Reading a nanobody interface on an SRPBCC family protein

The target is an SRPBCC family protein from Chloroflexi bacterium 13_1_40CM_4_68_4, possibly a single domain of it, and the binder is a 117-residue nanobody. All structures and changes in binding described here are computational predictions, unconfirmed by measurement.

Target sequence: MERIRARVLPREGSTPVLLLGAIREYASQETRNPWVVRSRRPFVLEHRSPRAEGVRYELSKDGDAVSLLIAGARARLGLAYAMTMLASARFSEHVGRVELELPTPPAQRRGRR

Starting design: QVQLQESGGGLVQPGGSLRLSCAASGSFSRIILMGWYRQAPGKQREPVAISSLGKLEVYAEPVKGRFTISRDNAQNKVYLQMNSLKPEDTAVYYCWLFDGDLFGDSWGQGTQVTVSS

In silico complex, binder last:
């Protein structure tokens, strides 16, 4: 199972609340929408493409950004779908940049299992 | 069928610079994303930098501030300027694209980058 953590930073003139709200509004539309809302709290999306089957997109406000957690066996392809959405003209007034975080480092014991 | 041709890899000392290039050819419709992944020995392939149609750029944290992605949309080329290279940047670097109309990705064959004294 893969996990990709990203921070979506709003552009000047937007905020994390406005950006997350714009995503909620878009994803909740009933027509011609490739995204499916699976949960409102936590806010979770899935993509209708069979190629993204089993990929979960969890979004939340996180300080100055929107946190995006992408999880599933195909999370790498899932990132492409998320970036395609975020880069579209619909979100151009909200999205400034996206930063990919390293996988959450475990609070690890040395010695692999 | 899309072909990706990478160039620009090589051996460089720590602190040095390299510029990777990649050109897409063949059958594609609308390339939304182009970028670079890398795979170090014994590690999984990881994203390095991804560019949309010139508007949104994404960097992995270890390379932010040192690597710069750029893109020539007219020629379907993507570049990675790698500055202040470190031994941990040693990996095979793969060009990658995502075609928004075909909802599919494609990979290059990889180019070796080695950072060593």
């Amino acid at each position: 199972m893969e996990r990709i953590r990203a921070r979506v930073l709003p552009r000047e003139g937007s905020t994390p609340v406005l950006l997350l709200g714009a995503i909620r509004e878009y994803a909740s539309q009933e027509t011609r929408n490739p995204w499916v809302v699976r949960s409102r709290r936590p806010f979770v999306l899935e993509h209708r493409s069979p190629r993204a089957e089993g990929v979960r997109y969890e979004l939340s406000k996180d300080g100055d950004a929107v946190s995006l957690l992408i999880a599933g066996a195909r999370a790498r392809l899932g990132l492409a779908y998320a970036m395609t959405m975020l880069a579209s003209a619909r979100f151009s007034e909200h999205v400034g940049r996206v930063e990919l975080e390293l996988p959450t480092p475990p609070a690890q014991r040395r010695g692999r299992r | 069928q899309v072909q990706l041709q990478e160039s620009g890899g090589g051996l460089v000392q720590p602190g040095g610079s390299l510029r990777l290039s990649c050109a897409a050819s063949g059958s594609f419709s609308r390339i939304i994303l182009m970028g670079w992944y890398r795979q170090a020995p014994g590690k999984q392939r990881e994203p390095v930098a991804i560019s949309s149609l010139g508007k949104l750029e994404v960097y992995a944290e270890p390379v932010k501030g040192r690597f710069t992605i750029s893109r020539d949309n007219a020629q379907n080329k993507v570049y990675l300027q790698m500055n202040s290279l470190k031994p941990e940047d040693t990996a095979v670097y793969y060009c990658w694209l995502f075609d928004g109309d075909l909802f599919g990705d494609s990979w290059g064959q990889g180019t070796q980058v080695t950072v060593s004294s």

Numbering runs sequentially along each chain, without an antibody scheme. The starting design sits against a target helix, spanning Arg76 to Ala87, and a target strand, Gly96 to Glu101. The binder's CDR1 and CDR3 rest on the helix, while CDR2 reaches across to the strand, with framework residues touching both. Each mutant is made from, and compared with, the best design so far, called the current lead. Edited residues always belong to the binder.

Mutant 1. Leu33Pro + Ser52Gln. Leu33, in CDR1, packs against target Ala80 and Met83, and Ser52, in CDR2, grazes target Ala87. The pair may render the binder far less potent than the current lead, as predicted. No reliable pose emerges. Proline could distort the backbone and glutamine could crowd the helix, but the two effects cannot be separated.

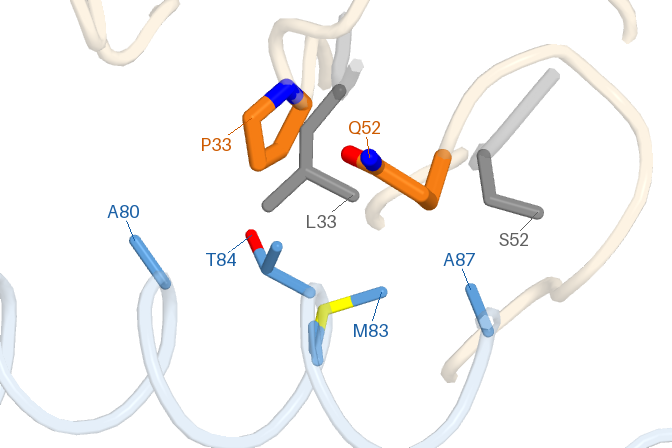
Leu33Pro + Ser52Gln near target Ala80, Met83, Thr84 and Ala87, with old side chains gray, new ones orange and target residues blue. The close-ups each come from a single predicted structure, whose polar contacts are dashed; the text goes by what most predictions agree on, which may be fewer bonds.

Mutant 2. Leu56His + Phe103Ile. Leu56, in CDR2, nestles among target Leu86, Ala87, Val95, Arg97 and Val98, while the backbone of Phe103, in CDR3, hydrogen-bonds to target Arg51. Here is the deal with this mutant: it is predicted to bind far worse. The model cannot place it with confidence. A polar histidine seems ill suited to the largely greasy hollow between helix and strand, though Phe103Ile may contribute.

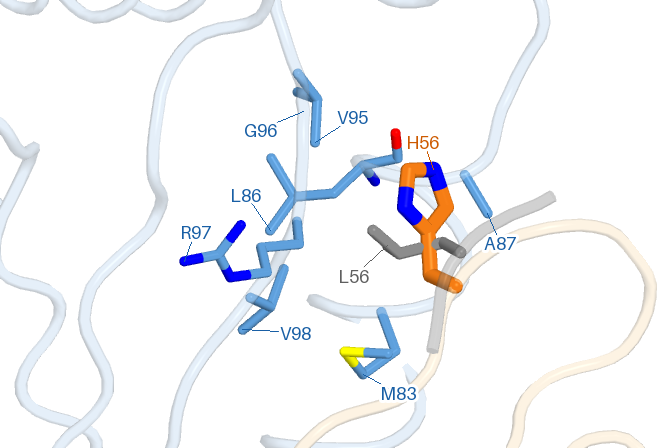
Leu56His among target Met83, Leu86, Ala87 and Val95 to Val98.

Mutant 3. Ile50Tyr. Ile50, in CDR2, lies against target Met83. The predicted call is a large reduction in binding. No dependable complex forms, perhaps because a long, rigid ring with a polar tip cannot fit where isoleucine does.

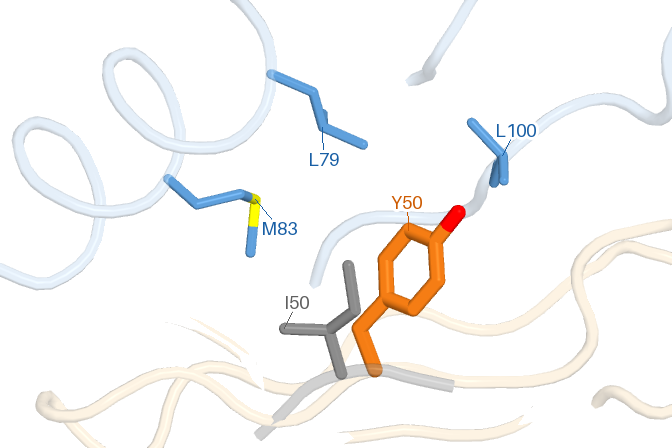
Ile50Tyr beside target Leu79, Met83 and Leu100.

Mutant 4. Tyr59Asn. Tyr59, in CDR2, makes a backbone-to-backbone hydrogen bond with target Leu100. The edit is expected to leave the binder about as potent as the current lead. Asn59 keeps that bond and adds another to the backbone of target Val98, while binder Ala60 meets target Leu102. Strand pairing uses main-chain atoms, which probably explains why the side chain matters little. The starting design remains the lead.

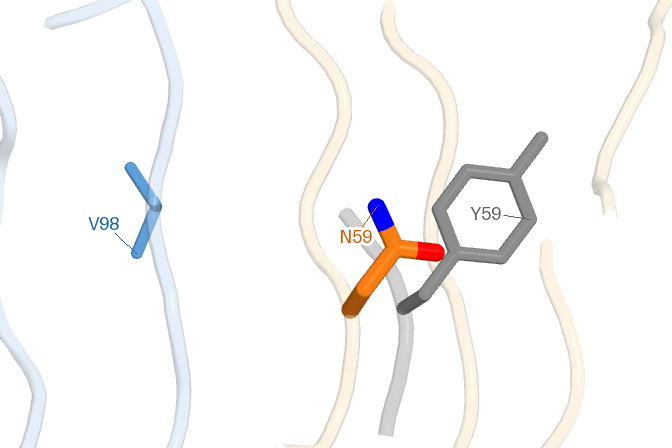
Tyr59Asn beside target Val98.

Mutant 5. Leu33Met + Phe103Trp. Leu33 covers target Ala80 and Met83, and Phe103 offers its backbone to target Arg51. This mutant is modelled as binding far worse. Its placement is uncertain. Both replacements are hydrophobic but reach farther, so a poor fit at either site is plausible.

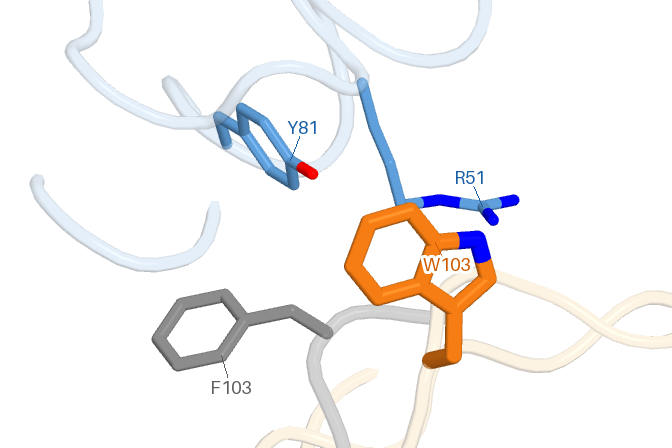
Phe103Trp near target Arg51 and Tyr81, with the mutant laid onto the earlier design's pose.

Mutant 6. Phe98Leu. Phe98, in CDR3, packs against target Leu77, Ala80 and Tyr81. The predicted call is reduced binding. Leu98 holds the first two contacts but loses target Tyr81, and binder Leu56 trades target Val95 for Met83. The aromatic ring apparently spans a stretch of helix that leucine cannot cover.

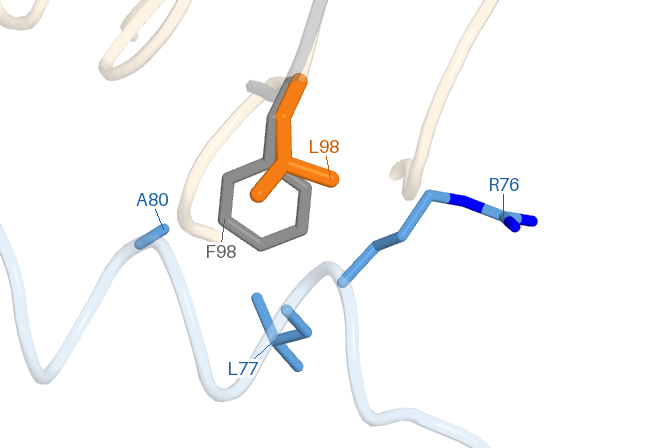
Phe98Leu by target Arg76, Leu77 and Ala80, with the old binder laid onto the new pose.

Mutant 7. Leu33Phe. Leu33 again starts against target Ala80 and Met83. This edit is predicted to make the binder far less potent than the current lead. No credible pose is found. With the position now changed alone, we can infer that hydrophobicity is not enough: the site seems to need leucine's shape, which also fits the proline and methionine results.

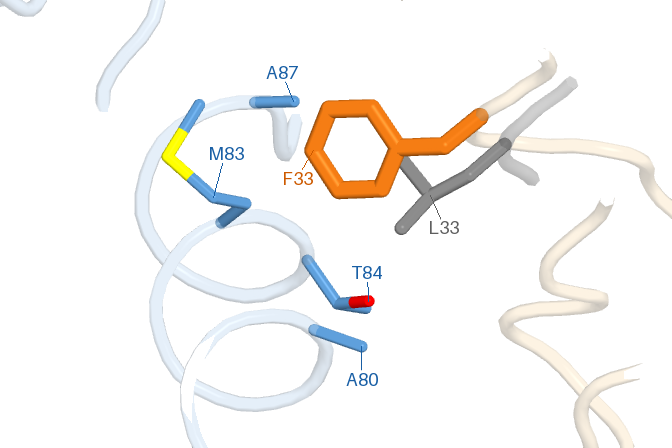
Leu33Phe facing target Ala80, Met83, Thr84 and Ala87.

Mutant 8. Ser52Arg + Asp105Val. Ser52 brushes target Ala87, and Asp105, in CDR3, only just reaches target Leu77. The computed outcome is that the mutant binds far worse. It has no settled pose. Arginine may be too bulky, and valine removes a negative charge from a binder facing an arginine-rich target; either could be responsible.

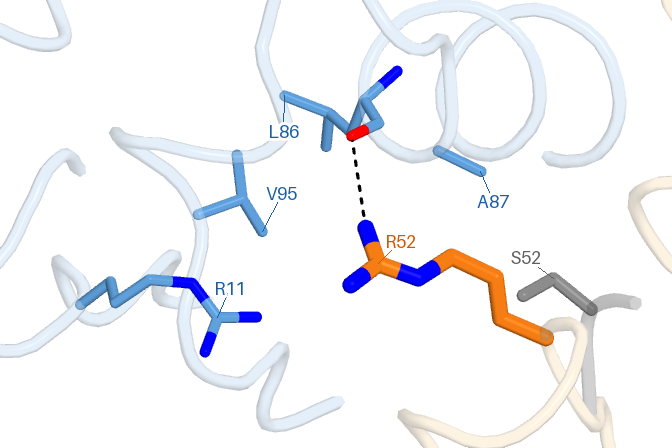
Ser52Arg near target Arg11, Leu86, Ala87 and Val95.

Mutant 9. Gly54Thr. Gly54, in CDR2, has no lasting contact with the target. The predicted call is greatly enhanced binding. Thr54 hydrogen-bonds to the backbone of target Ala87. Elsewhere, binder Ala60 packs on target Leu102, binder Asp101 hydrogen-bonds to target Tyr81, and binder Asp105 settles against target Leu77. Backbone carbonyls near the end of a helix often lack partners, so the hydroxyl plausibly supplies one and steadies the whole interface. This mutant becomes the current lead.

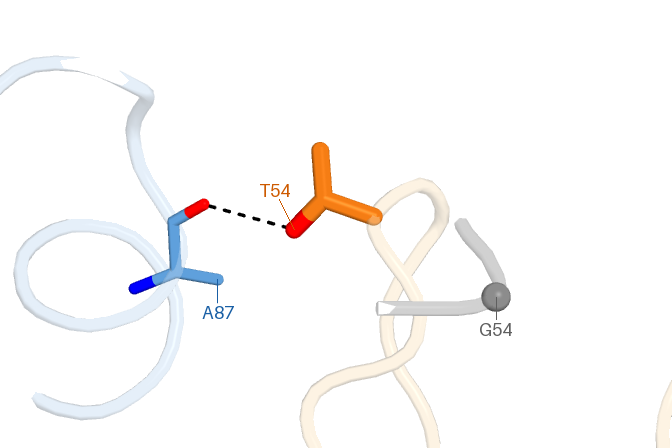
Gly54Thr beside target Ala87, with the old binder laid onto the new pose.

Mutant 10. Phe103Pro + Gly104His. In the current lead, both CDR3 residues merely skim target Arg51. The pair is expected to render the binder less potent. The new residues also skim that arginine, but binder Asp101 loses its hydrogen bonds to target Arg51 and Tyr81. Adding proline and removing glycine both restrict a backbone, so the loop may be reshaped unfavorably.

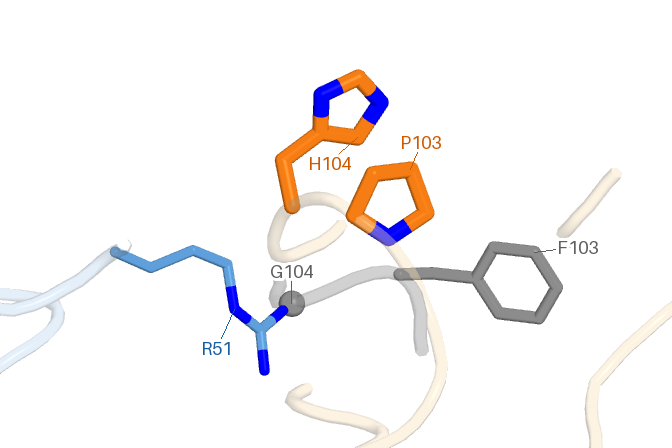
Phe103Pro + Gly104His near target Arg51.

Mutant 11. Ile50Pro + Gly104Leu. Ile50 now lightly touches target Leu79, and Gly104 lightly touches target Arg51. By prediction, this mutant binds far worse. It cannot be placed reliably. Proline may disrupt the binder's own strand, while leucine may deny CDR3 a turn that glycine allows.

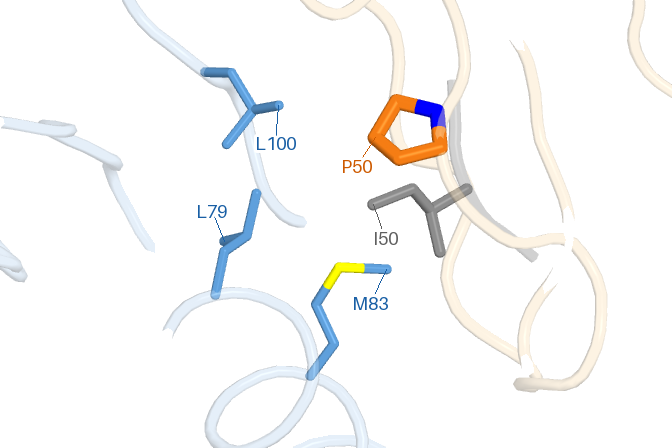
Ile50Pro near target Leu79, Met83 and Leu100.

Mutant 12. Thr54Val + Gly104Arg. Thr54 hydrogen-bonds to the backbone of target Ala87, and Gly104 grazes target Arg51. The predicted call is sharply reduced binding. Val54 only packs on that alanine, and Arg104 finds no steady partner. Binder Phe103 gains target Tyr81, but binder Asp101 loses its bond to that tyrosine and binder Asp105 leaves target Leu77. Valine resembles threonine without the hydroxyl, so the result supports a role for that group, although the second edit prevents a clean test.

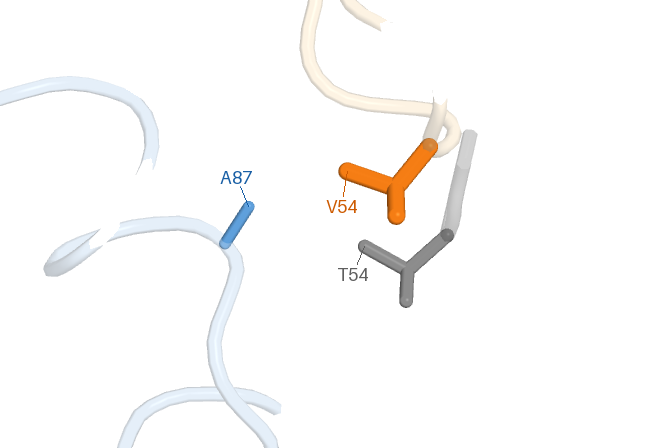
Thr54Val beside target Ala87.

Mutant 13. Phe98Pro + Gly104Glu. Phe98 spans target Leu77, Ala80 and Tyr81, while Gly104 sits at the edge of target Arg51. These edits are predicted to leave the binder far less potent than the current lead. No trustworthy pose results. Losing the ring is a likely cost, given Phe98Leu, and losing the glycine may add to it.

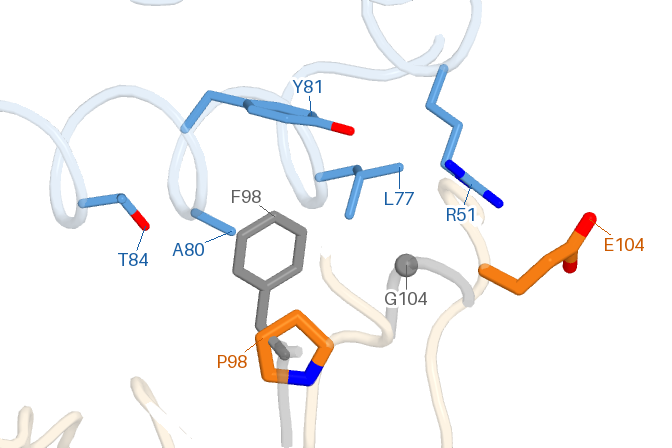
Phe98Pro + Gly104Glu near target Arg51, Leu77, Ala80, Tyr81 and Thr84, laid onto the earlier design's pose.

Mutant 14. Phe103Lys. Phe103 has only a glancing contact with target Arg51. Here the model says that the mutant binds about the same. Lys103 bonds to that arginine through its backbone, while binder Asp101 loses its bonds to target Arg51 and Tyr81. The phenyl ring thus seems dispensable, and losing those same bonds is unlikely to explain mutant 10 by itself. The lead is unchanged.

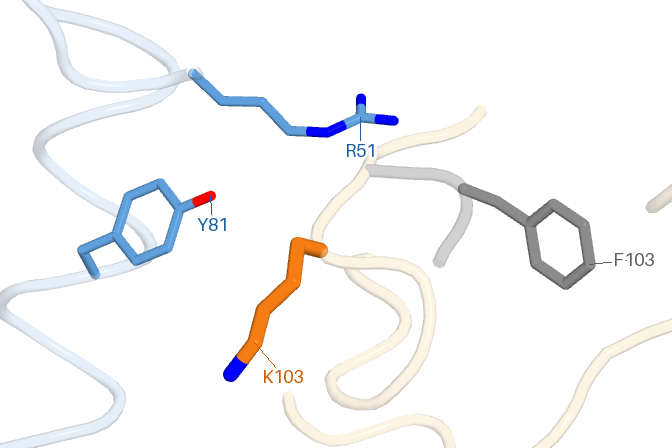
Phe103Lys near target Arg51 and Tyr81, with the old binder laid onto the new pose.

Mutant 15. Ile50Asn + Gly104Asp. Ile50 just reaches target Leu79, as Gly104 does target Arg51. The predicted call is much weaker binding. The pose is again unresolved. Asparagine brings a polar group to a hydrophobic surface, and any attraction between aspartate and the target arginine appears insufficient to rescue the pair.

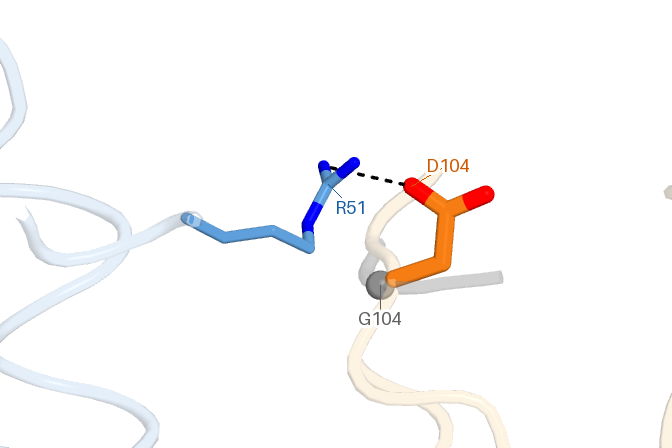
Gly104Asp near target Arg51.

Mutant 16. Ser52Asp. Ser52 makes slight contact with target Ala87. The edit is computed to render the binder far less potent than the current lead. No convincing complex appears. So slight a contact hardly explains the loss, but since glutamine and arginine also appear in poorly performing mutants, limited room is a reasonable inference.

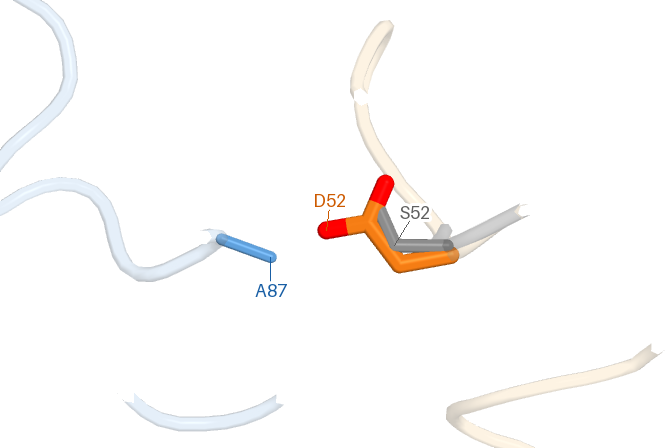
Ser52Asp beside target Ala87, laid onto the earlier design's pose.

Mutant 17. Gly100Pro + Asp105Glu. In CDR3, Gly100 brushes target Arg51, and Asp105 rests on target Leu77. This mutant is predicted to bind better. The backbone of Pro100 hydrogen-bonds to target Arg51, and Glu105 forms a salt bridge with target Arg76 while still packing on target Leu77. Binder Asp101 gives up its bonds to target Arg51 and Tyr81. Proline may stiffen the loop usefully and glutamate's extra carbon may provide reach, but neither can be credited alone. Both edits enter the current lead.

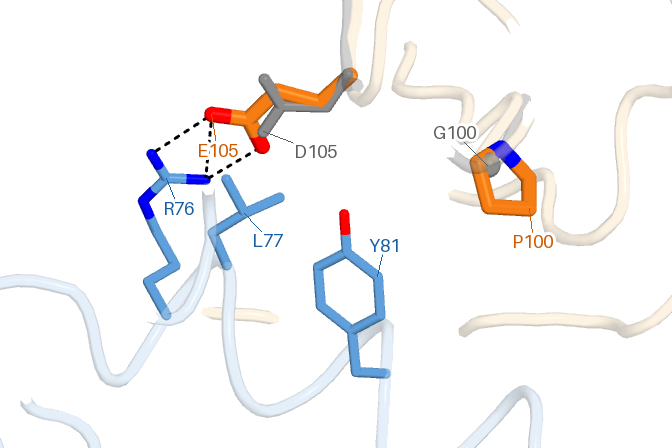
Gly100Pro + Asp105Glu near target Arg76, Leu77 and Tyr81.

Mutant 18. Val58Ala. Val58, in CDR2, packs against target Met83, Val98 and Leu100. The predicted call is enhanced binding. Ala58 retains all three contacts, and binder Ile50 and Leu56 now both pack on target Met83. The smaller side chain probably lets its neighbors settle closer to the helix. The edit is kept.

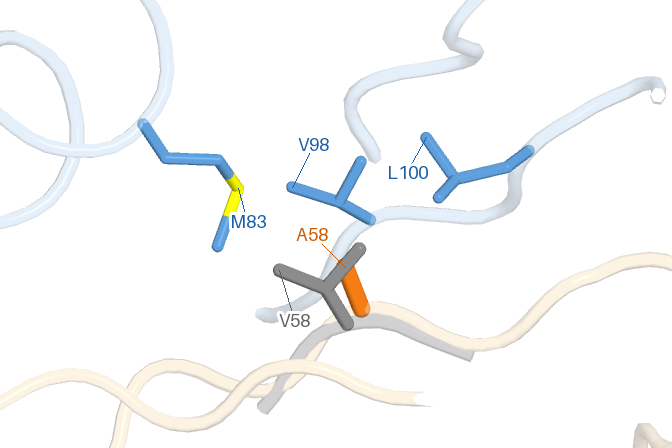
Val58Ala among target Met83, Val98 and Leu100.

The best design overall is mutant 18, carrying Gly54Thr + Val58Ala + Gly100Pro + Asp105Glu. It has a confidently modelled interface and is predicted to bind far better than the starting design.

Final design: QVQLQESGGGLVQPGGSLRLSCAASGSFSRIILMGWYRQAPGKQREPVAISSLTKLEAYAEPVKGRFTISRDNAQNKVYLQMNSLKPEDTAVYYCWLFDPDLFGESWGQGTQVTVSS

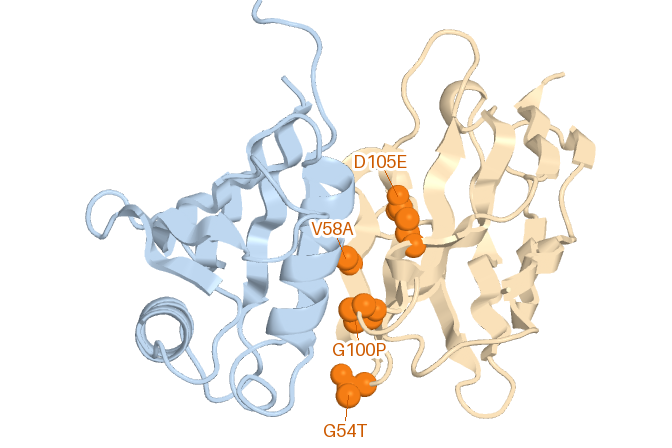
The whole final complex, with the target pale blue, the binder pale orange and side chains that differ from the start as orange spheres.

What does this target want? The predictions favor closely fitted hydrophobic side chains along its helix: binder Leu33 and Ile50 at target Met83, the ring of binder Phe98 across target Leu77, Ala80 and Tyr81, and binder Leu56 with a small Ala58 between helix and strand. Binder residues 57, 59 and 61 pair with the target strand through their backbones, and position 59 accepts either tyrosine or asparagine.

Around this core, the predictions favor threonine at binder position 54, bonding to the backbone of target Ala87, and the combination of binder Pro100 and Glu105, engaging target Arg51 and Arg76. Binder Lys64 keeps a salt bridge to target Glu99 from start to finish, though it is never tested.

The same predictions argue against larger rings at binder positions 33 and 50, anything bigger than serine at 52, and losing the ring at 98. They also suggest keeping binder Leu56 and Gly104, with the caution that every unfavorable mutant at those positions carries a second edit.